Target, 5-hydroxyisourate hydrolase from Candidatus Kentron sp. LFY (possibly a single domain of the protein): MSSISLHVLDTTEGAPASGLLVTLKLLAEPSRGGVLICQEITDADGRIRELLPQGGQGGLYHISIAPRDHSWPFYPNIEFEIMVDEDRHHHIPLVLSRYGFFSACMPS

Starting nanobody (VHH, 121 residues): EVQLVESGGGLVQAGGFLRLSCELRGSTFDGVIMAWFRQAPGKEREFVAGMLYEAYYEEFVKGRFTISRDNAKSTVYLQMSSLKPEDTAIYFCARPKRKKYSISTGEYAYWGRGTQVTVSS

In silico complex, binder last:
Amino acid sequence: MSSISLHVLDTTEGAPASGLLVTLKLLAEPSRGGVLICQEITDADGRIRELLPQGGQGGLYHISIAPRDHSWPFYPNIEFEIMVDEDRHHHIPLVLSRYGFFSACMPS
Amino acid sequence: EVQLVESGGGLVQAGGFLRLSCELRGSTFDGVIMAWFRQAPGKEREFVAGMLYEAYYEEFVKGRFTISRDNAKSTVYLQMSSLKPEDTAIYFCARPKRKKYSISTGEYAYWGRGTQVTVSS
């Protein structure tokens, strides 16, 4: 049983990135089709603690992240795909700056 | 007491259209996420469309259904067009437990009683 959490920090503001719209889809193959799993908003700490709650399916996921007010001048949205392992928790950190972003997951 | 009141269902011929309404009572509507599900006879409830800041539609209704809301009336609408016999189901609106909508019915705290949509061929 797999799970996913997300944490977004905005280094431009030096603060957690709250209020971001996040969409999670399960894909059959990279960059093709997808079934909605959920859509959720990052909390005051910039987190979604259970983007994929415990008991989720392993497989290929697509994550889309965007501000509600279109306030990101260089990255209007950030999207990426991850291969979620079976029976592990996947914490996804995202560090955002004006002209860059970084993420490195260490499944547990 | 939080209540979801659906209306607008009925019998319609294939190719026709209906507008479903779901009114939220007993809670503030602003900032509340609403979703539409449907249940055909003998099947499980399935997610149809949701709204957070913008609408999302499952592929089987995309281009045919439009979700909208009127915050002043605390109401979400589902405008259905180009209806097919396969769209025959009881349609439910649901309010999630938090600012999230999901295909999982366990994420929803409140459900309406449902409104029947029957599409004849």
């Amino acid at each position: 049983m797999s799970s996913i959490s997300l944490h977004v920090l905005d280094t431009t503001e030096g603060a957690p990135a709250s209020g971001l719209l996040v969409t999670l889809k399960l894909l059959a193959e990279p960059s093709r089709g997808g079934v909605l799993i959920c859509q959720e908003i990052t909390d005051a700490d910039g987190r979604i603690r259970e983007l994929l709650p415990q008991g989720g399916q392993g497989g290929l996921y697509h994550i889309s992240i965007a501000p509600r007010d279109h306030s990101w001048p260089f990255y209007p949205n950030i999207e990426f795909e991850i291969m979620v392992d079976e029976d592990r928790h996947h914490h996804i950190p995202l560090v955002l700056s004006r002209y860059g972003f970084f993420s490195a997951c260490m499944p547990s | 007491e939080v209540q979801l009141v659906e209306s607008g269902g009925g019998l319609v011929q294939a190719g026709g259209f209906l507008r479903l309404s779901c009114e939220l009572r007993g809670s503030t509507f602003d900032g509340v996420i609403m979703a539409w599900f449907r249940q055909a006879p003998g099947k499980e409830r399935e997610f149809v469309a949701g709204m957070l800041y913008e609408a999302y539609y499952e592929e089987f209704v995309k281009g045919r259904f439009t979700i909208s809301r009127d915050n002043a009336k605390s109401t979400v609408y589902l405008q259905m067009s180009s209806l097919k016999p396969e769209d025959t189901a009881i349609y439910f609106c649901a309010r999630p437990k938090r600012k999230k909508y999901s295909i999982s019915t366990g994420e929803y705290a409140y459900w309406g009683r449902g409104t029947q949509v029957t599409v004849s061929s």

The site on the target comprised strand residues Gly19, Leu21 and Leu36 through Ile41, together with loop residues Glu50, Leu51, Pro53 and Arg68. Residues were numbered sequentially along each chain, without an antibody numbering scheme. All structures and binding outcomes described here were predicted by computer, not measured. Each round mutated the best design so far and was compared with it, beginning with the starting nanobody.

Round 1 introduced p.Tyr101Arg in CDR3. The tyrosine had no assignable contacts, because the starting nanobody could not be placed reliably on the target. The result was a predicted loss, and the mutation was dropped. The variant's position was also uncertain, so no contact could explain the difference.

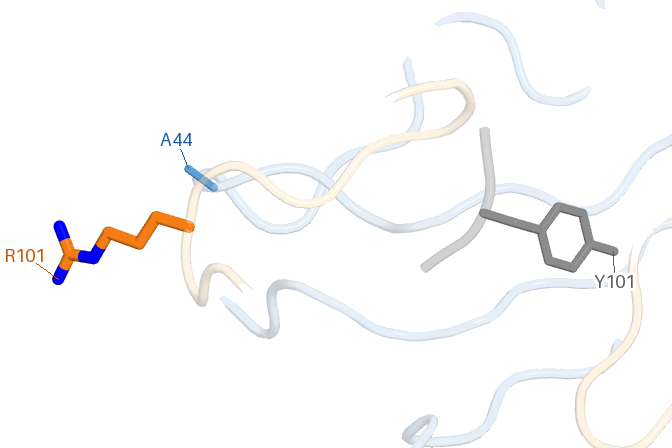
Close-up of p.Tyr101Arg near target Ala44, with the old binder laid onto the new pose, the old side chain in gray, the new one in orange and target residues in blue. These views use one predicted model apiece and draw its polar contacts as dashes; the text follows the consensus of the predictions, so the two can differ.

Round 2 combined p.Gly31Asp/p.Tyr101Asn/p.Ile103Val, the first in CDR1 and the others in CDR3, again at positions without defined contacts. A large predicted gain followed, and all three were carried forward. Asn101 formed a backbone-to-backbone hydrogen bond with target Gln39 and a further hydrogen bond to the same residue. Val103 paired its backbone with target Ile37 and lay against Leu36 and Ile37, while Asp31 made no lasting contact. This pattern suggested that CDR3 had lined up along a target strand, as in a β-sheet, although no single mutation could be credited.

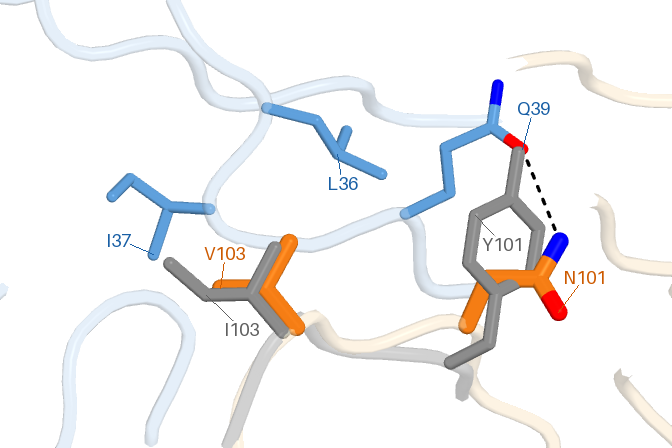
Close-up of p.Tyr101Asn/p.Ile103Val with target Leu36, Ile37 and Gln39.

Round 3 tested p.Asn101Leu, replacing the asparagine that was hydrogen-bonded to target Gln39. The variant was expected to be a much stronger binder and became the best design so far. Leu101 kept only the backbone bond to Gln39, but contacts appeared elsewhere: nanobody Leu52 met target Glu40, nanobody Tyr53 met target Leu21, and nanobody Arg98 bonded to the backbone of target Glu50. The asparagine's extra bond was evidently dispensable. Leucine suits an extended backbone better than asparagine does, and may have helped the surrounding loops settle.

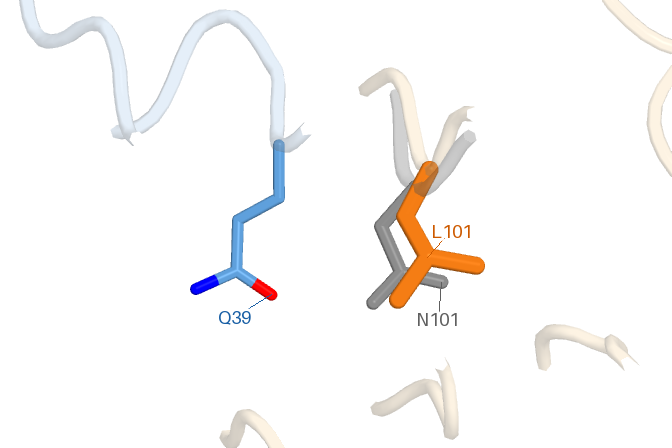
Close-up of p.Asn101Leu with target Gln39.

Round 4 made p.Ala55Pro in CDR2, where the alanine had no persistent contact with the target. Predicted binding was essentially unchanged, and alanine was retained. Proline likewise stayed clear of the target, which probably explained the tolerance. A hydrogen bond from nanobody Lys100 to the backbone of target Leu51 disappeared without evident cost.

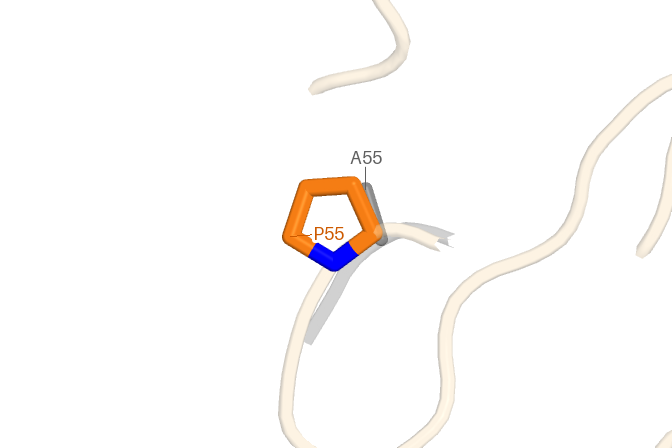
Close-up of p.Ala55Pro, with no target residue near enough to be drawn.

Round 5 examined p.Tyr56Leu, at a CDR2 tyrosine that rested against target Lys25, Leu36 and Gln39. This gave a predicted gain and was carried forward. Leucine kept the contacts with Leu36 and Gln39 but no longer reached Lys25. A compact aliphatic side chain probably fitted beside the target's leucine more comfortably than the aromatic ring had.

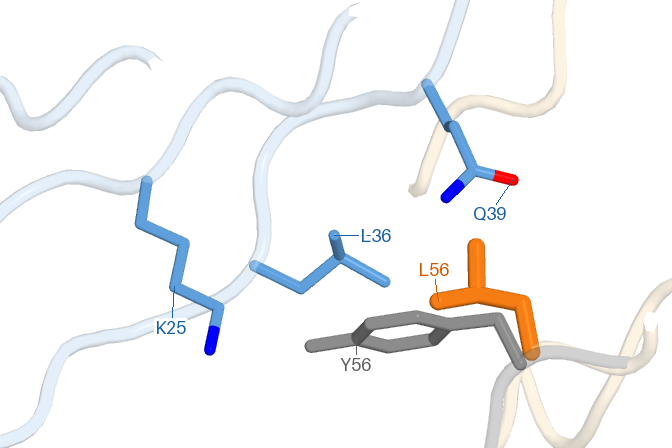
Close-up of p.Tyr56Leu with target Lys25, Leu36 and Gln39.

In round 6, p.Leu101Tyr restored the original residue at the position whose backbone bonded to target Gln39. The outcome was a large predicted loss, so leucine stayed. The nanobody could no longer be placed with confidence. Tyrosine can form the same backbone bond in principle, so its bulk may have kept CDR3 from lying along the strand, as may the length of the arginine tried earlier.

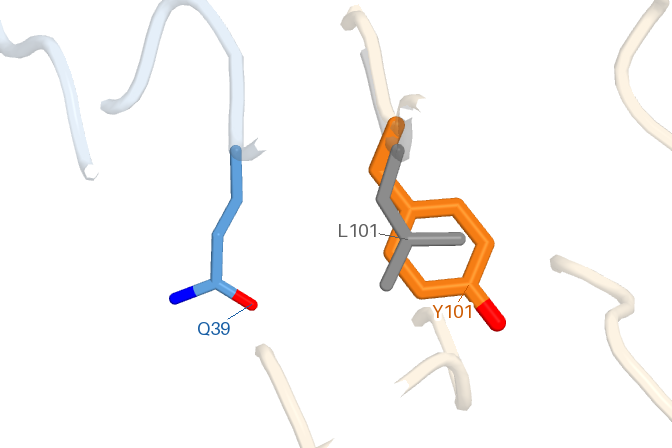
Close-up of p.Leu101Tyr with target Gln39.

Round 7 altered CDR2 with p.Leu52Asp/p.Tyr53Ala/p.Leu56Ile. Leu52 had nestled among target Leu21, Gln39, Glu40 and Ile41. Tyr53 had covered target Gly19, Leu21, Ile41 and Arg68 and bonded to the Gly19 backbone, and Leu56 had touched target Leu36 and Gln39. The variant was expected to be a much weaker binder and was discarded. Asp52 traded the leucine's contacts for a salt bridge with target Arg68, Ala53 only grazed that arginine, and Ile56 kept its predecessor's partners. Nanobody Lys99 also lost its backbone bond to target Ile41. Uncovering the hydrophobic patch at Leu21 and Ile41 probably cost more than the salt bridge returned, though the mutations were not separated.

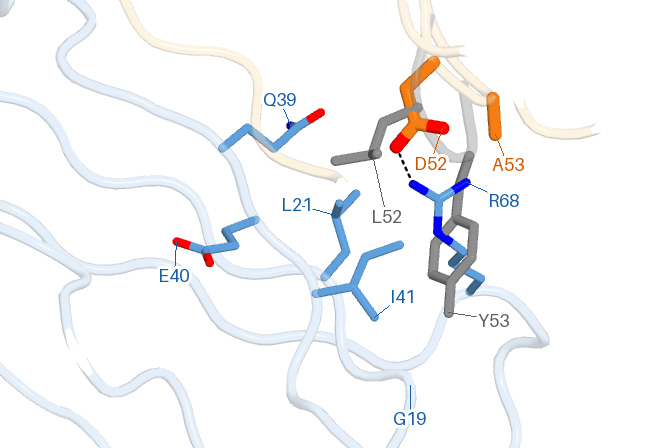
Close-up of p.Leu52Asp/p.Tyr53Ala with target Gly19, Leu21, Gln39, Glu40, Ile41 and Arg68.

Round 8 introduced p.Arg98Asn in CDR3. The arginine had lain against target Glu40, formed a salt bridge with it and bonded to the backbone of target Glu50. A predicted loss resulted, and arginine was retained. Asn98 made no sustained contact, and nanobody Tyr53 slipped away from target Gly19 and Leu21. The short, neutral side chain apparently lacked the reach and charge to engage this acidic region.

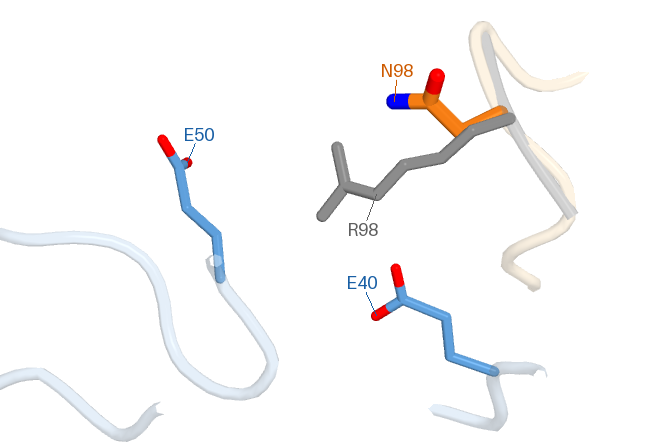
Close-up of p.Arg98Asn with target Glu40 and Glu50.

Round 9 brought together p.Leu52Val/p.Leu101Thr/p.Val103Glu. Leu52 had contacted target Leu21 and Gln39 through Ile41, Leu101 had paired with the backbone of target Gln39, and Val103 had paired with target Ile37 while touching it and Leu36. The set produced a large predicted loss and was not kept. Both backbone bonds survived, but Glu103 lost Leu36, Val52 made no stable contact, and nanobody Tyr53 left target Gly19. Strand pairing alone thus seemed insufficient when hydrophobic packing was reduced, although the share of each mutation remained unknown.

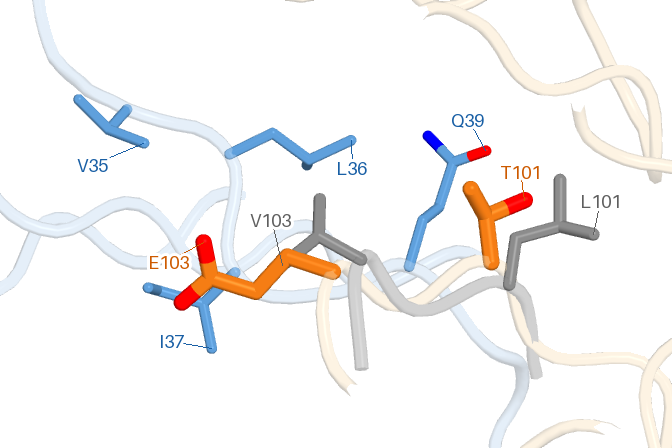
Close-up of p.Leu101Thr/p.Val103Glu with target Val35, Leu36, Ile37 and Gln39.

Round 10 returned, with p.Arg98Asp, to the arginine that engaged target Glu40 and the Glu50 backbone. This variant was expected to be a much weaker binder and was set aside. Like asparagine, aspartate failed to hold any contact. It also brought negative charge toward the target's glutamates, which plausibly explained why the predicted penalty exceeded that of the neutral replacement.

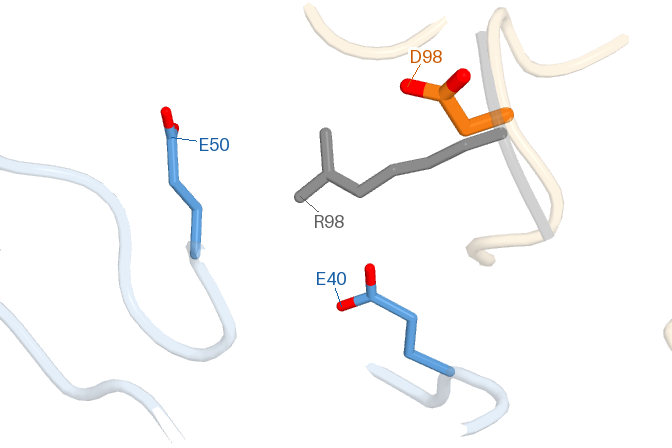
Close-up of p.Arg98Asp with target Glu40 and Glu50.

Round 11 tested p.Lys100Asn in CDR3. The lysine had lain along target Cys38 and Glu40, formed a salt bridge with Glu40 and bonded to the backbones of target Glu50 and Leu51. The predicted loss was large, and lysine remained. Asn100 merely touched Glu40, while nanobody Leu52 and Glu54 lost contact with target Leu21. A long, positively charged side chain seemed necessary to tie the target's strand and neighboring loop to CDR3.

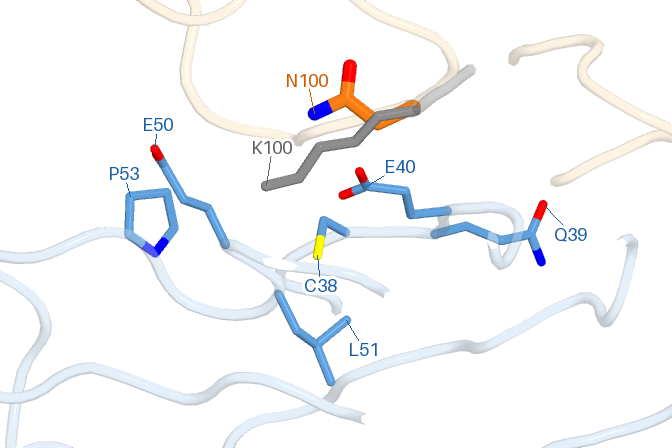
Close-up of p.Lys100Asn with target Cys38, Gln39, Glu40, Glu50, Leu51 and Pro53.

In round 12, p.Leu52Phe enlarged the CDR2 residue seated among target Leu21, Gln39, Glu40 and Ile41. It caused a large predicted loss and was rejected. Phenylalanine reached the same residues, but its neighbors shifted. Nanobody Tyr53 left target Gly19 and bonded to target Arg68 instead, and nanobody Glu54 lost target Leu21. The ring may have been too large to fit without displacing the rest of the loop.

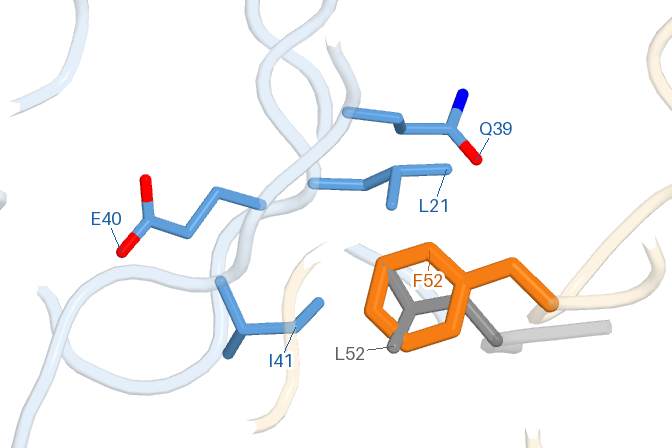
Close-up of p.Leu52Phe with target Leu21, Gln39, Glu40 and Ile41.

Round 13 made p.Lys100His, replacing the lysine that contacted target Cys38 and bridged Glu40 to the Glu50 and Leu51 backbones. A much weaker binder was expected, and the mutation was dropped. Histidine still touched Cys38 and Glu40 and hydrogen-bonded to the latter, but the salt bridge and the bonds to the loop were gone. CDR2 also loosened from target Gly19 and Leu21. As with asparagine, a shorter and largely uncharged side chain appeared unable to stand in for lysine.

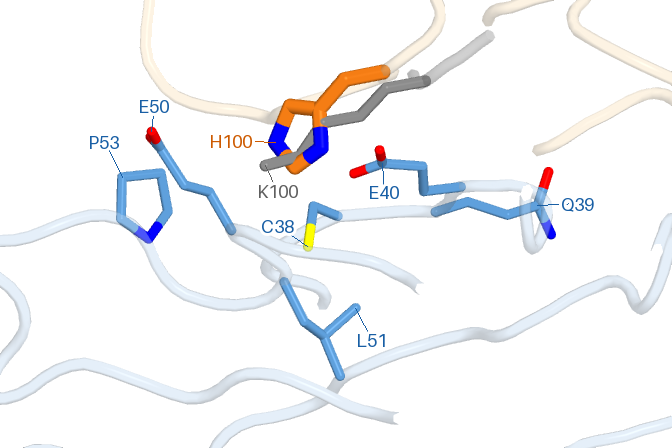
Close-up of p.Lys100His with target Cys38, Gln39, Glu40, Glu50, Leu51 and Pro53.

Round 14 combined p.Glu54Ser/p.Arg98His/p.Leu101Ile. In CDR2, Glu54 had touched target Leu21, while in CDR3, Arg98 had engaged target Glu40 and Glu50, and Leu101 had paired with target Gln39. Together the mutations gave a large predicted loss, and none was kept. Ile101 preserved the backbone bond, but Ser54 lost contact, His98 only brushed Glu40, and nanobody Tyr53 left target Gly19 and Leu21. Loss of the arginine's salt bridge was a plausible contributor, given the single mutations at that position, but the other changes may also have mattered.

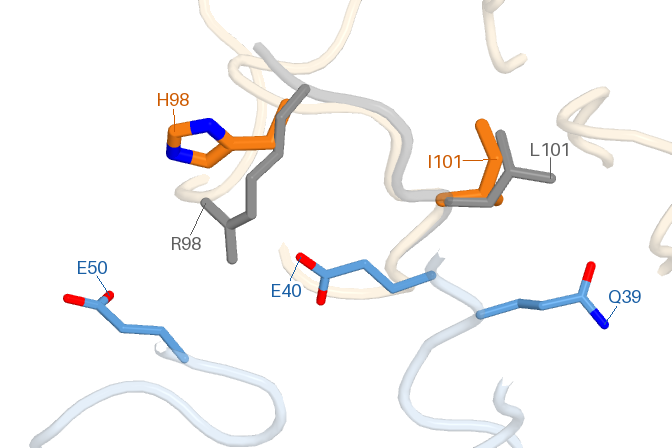
Close-up of p.Arg98His/p.Leu101Ile with target Gln39, Glu40 and Glu50.

Round 15 introduced p.Leu52Met/p.Ser102Ala/p.Glu107Asp. Leu52 had contacted target Leu21 and Gln39 through Ile41. The CDR3 residues had been peripheral, with Ser102 skimming target Ile37 and Cys38, and Glu107 skimming target Pro53. The variant was expected to be a far weaker binder and was discarded. Met52 kept the strand contacts but missed Leu21, and nanobody Tyr53 lost both target Gly19 and Leu21. Ala102 behaved like serine, and Asp107 fell out of contact. Disruption around Leu21 was the most visible change, though methionine was not tested alone.

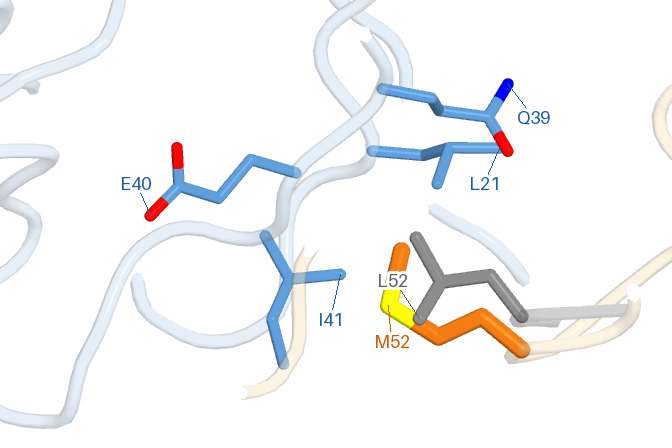
Close-up of p.Leu52Met with target Leu21, Gln39, Glu40 and Ile41.

Round 16 examined p.Ser102Asp, at the serine that lightly touched target Ile37 and Cys38. The outcome was a predicted loss, so serine stayed. Aspartate made fuller contact with Cys38, and the contacts alone did not account for the result. Placing a carboxylate against a fairly nonpolar residue, near an acidic part of the target, may have been unfavorable.

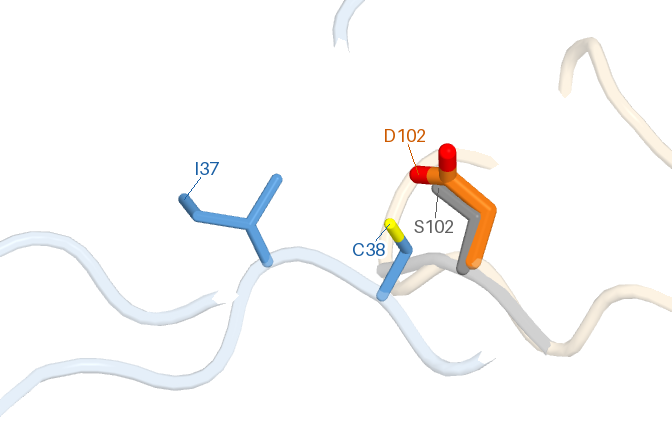
Close-up of p.Ser102Asp with target Ile37 and Cys38.

In round 17, p.Leu52Gly removed the side chain that sat among target Leu21, Gln39, Glu40 and Ile41. A large predicted loss ensued, and leucine was retained. Glycine made only glancing contact with Gln39. Nanobody Glu54 gained a hydrogen bond to that glutamine, but nanobody Tyr53 again lost target Gly19. Taken with the phenylalanine result, this suggested that leucine's size and shape both filled the space and positioned the adjacent tyrosine.

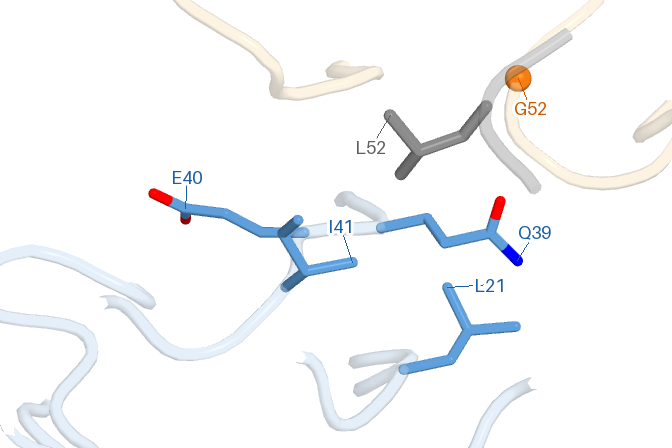
Close-up of p.Leu52Gly with target Leu21, Gln39, Glu40 and Ile41.

Round 18 tested p.Leu56Arg, at the leucine lying against target Leu36 and Gln39. The variant was expected to be a much weaker binder and was not adopted. Arginine still touched Leu36 but lost Gln39 and brought its positive charge close to target Lys25. Contacts with target Gly19, Leu21 and the Glu50 backbone were also lost elsewhere. Repulsion from Lys25 was a likely cause, compounded by a longer side chain where leucine had already been preferred to tyrosine.

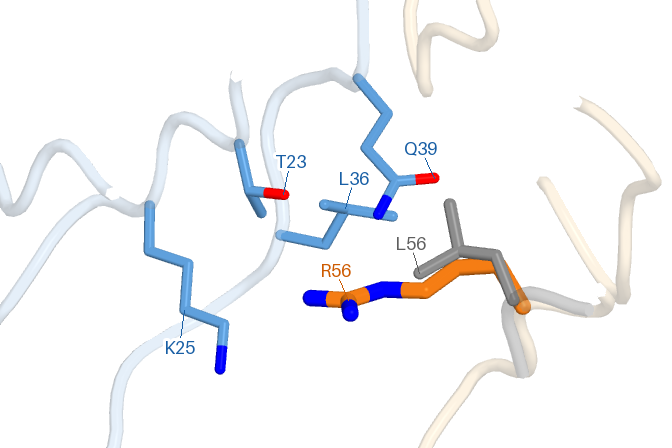
Close-up of p.Leu56Arg with target Thr23, Lys25, Leu36 and Gln39.

The best design overall was the one from round 5, which differed from the start by p.Gly31Asp/p.Tyr56Leu/p.Tyr101Leu/p.Ile103Val. It had a confidently modelled interface and was expected to be a much stronger binder than the starting nanobody.

Final sequence: EVQLVESGGGLVQAGGFLRLSCELRGSTFDDVIMAWFRQAPGKEREFVAGMLYEALYEEFVKGRFTISRDNAKSTVYLQMSSLKPEDTAIYFCARPKRKKLSVSTGEYAYWGRGTQVTVSS

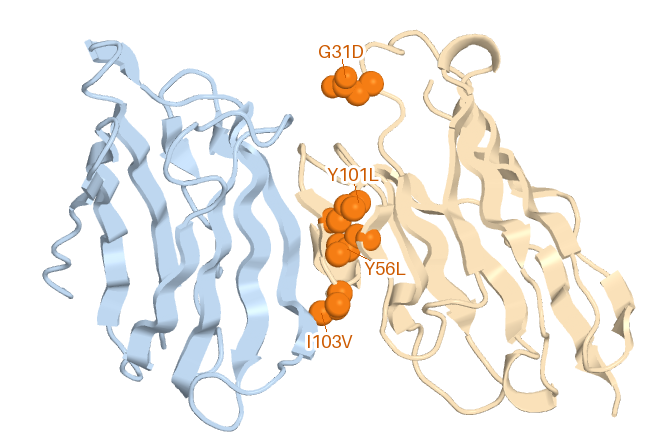
The whole final complex, with the target in pale blue, the nanobody in pale orange and the side chains that differ from the start as orange spheres.

For this target, the predictions favored a CDR3 running along the exposed strand, with the backbones of nanobody Lys99, Leu101 and Val103 paired to target Ile41, Gln39 and Ile37, respectively. Leucine was the preferred residue at position 101, and tyrosine there was unfavorable. Long, positive side chains were favored at nanobody positions 98 and 100, where arginine and lysine engaged target Glu40 and the backbone of the loop at Glu50. Hydrophobic contacts completed the interface: nanobody Leu52 and Tyr53 covered target Leu21 and Ile41, while nanobody Leu56, Val103 and framework Phe47 gathered around target Leu36. The support for Tyr53 and Val103 came from contacts and combined mutations only, and position 55 tolerated proline.

The predictions argued against short, neutral replacements at nanobody positions 98 and 100, aspartate at 98 or 102, a residue much larger or smaller than leucine at 52, and a positive charge at 56 facing target Lys25. New polar contacts did not make up for disturbing the fit of CDR2 around target Gly19 and Leu21.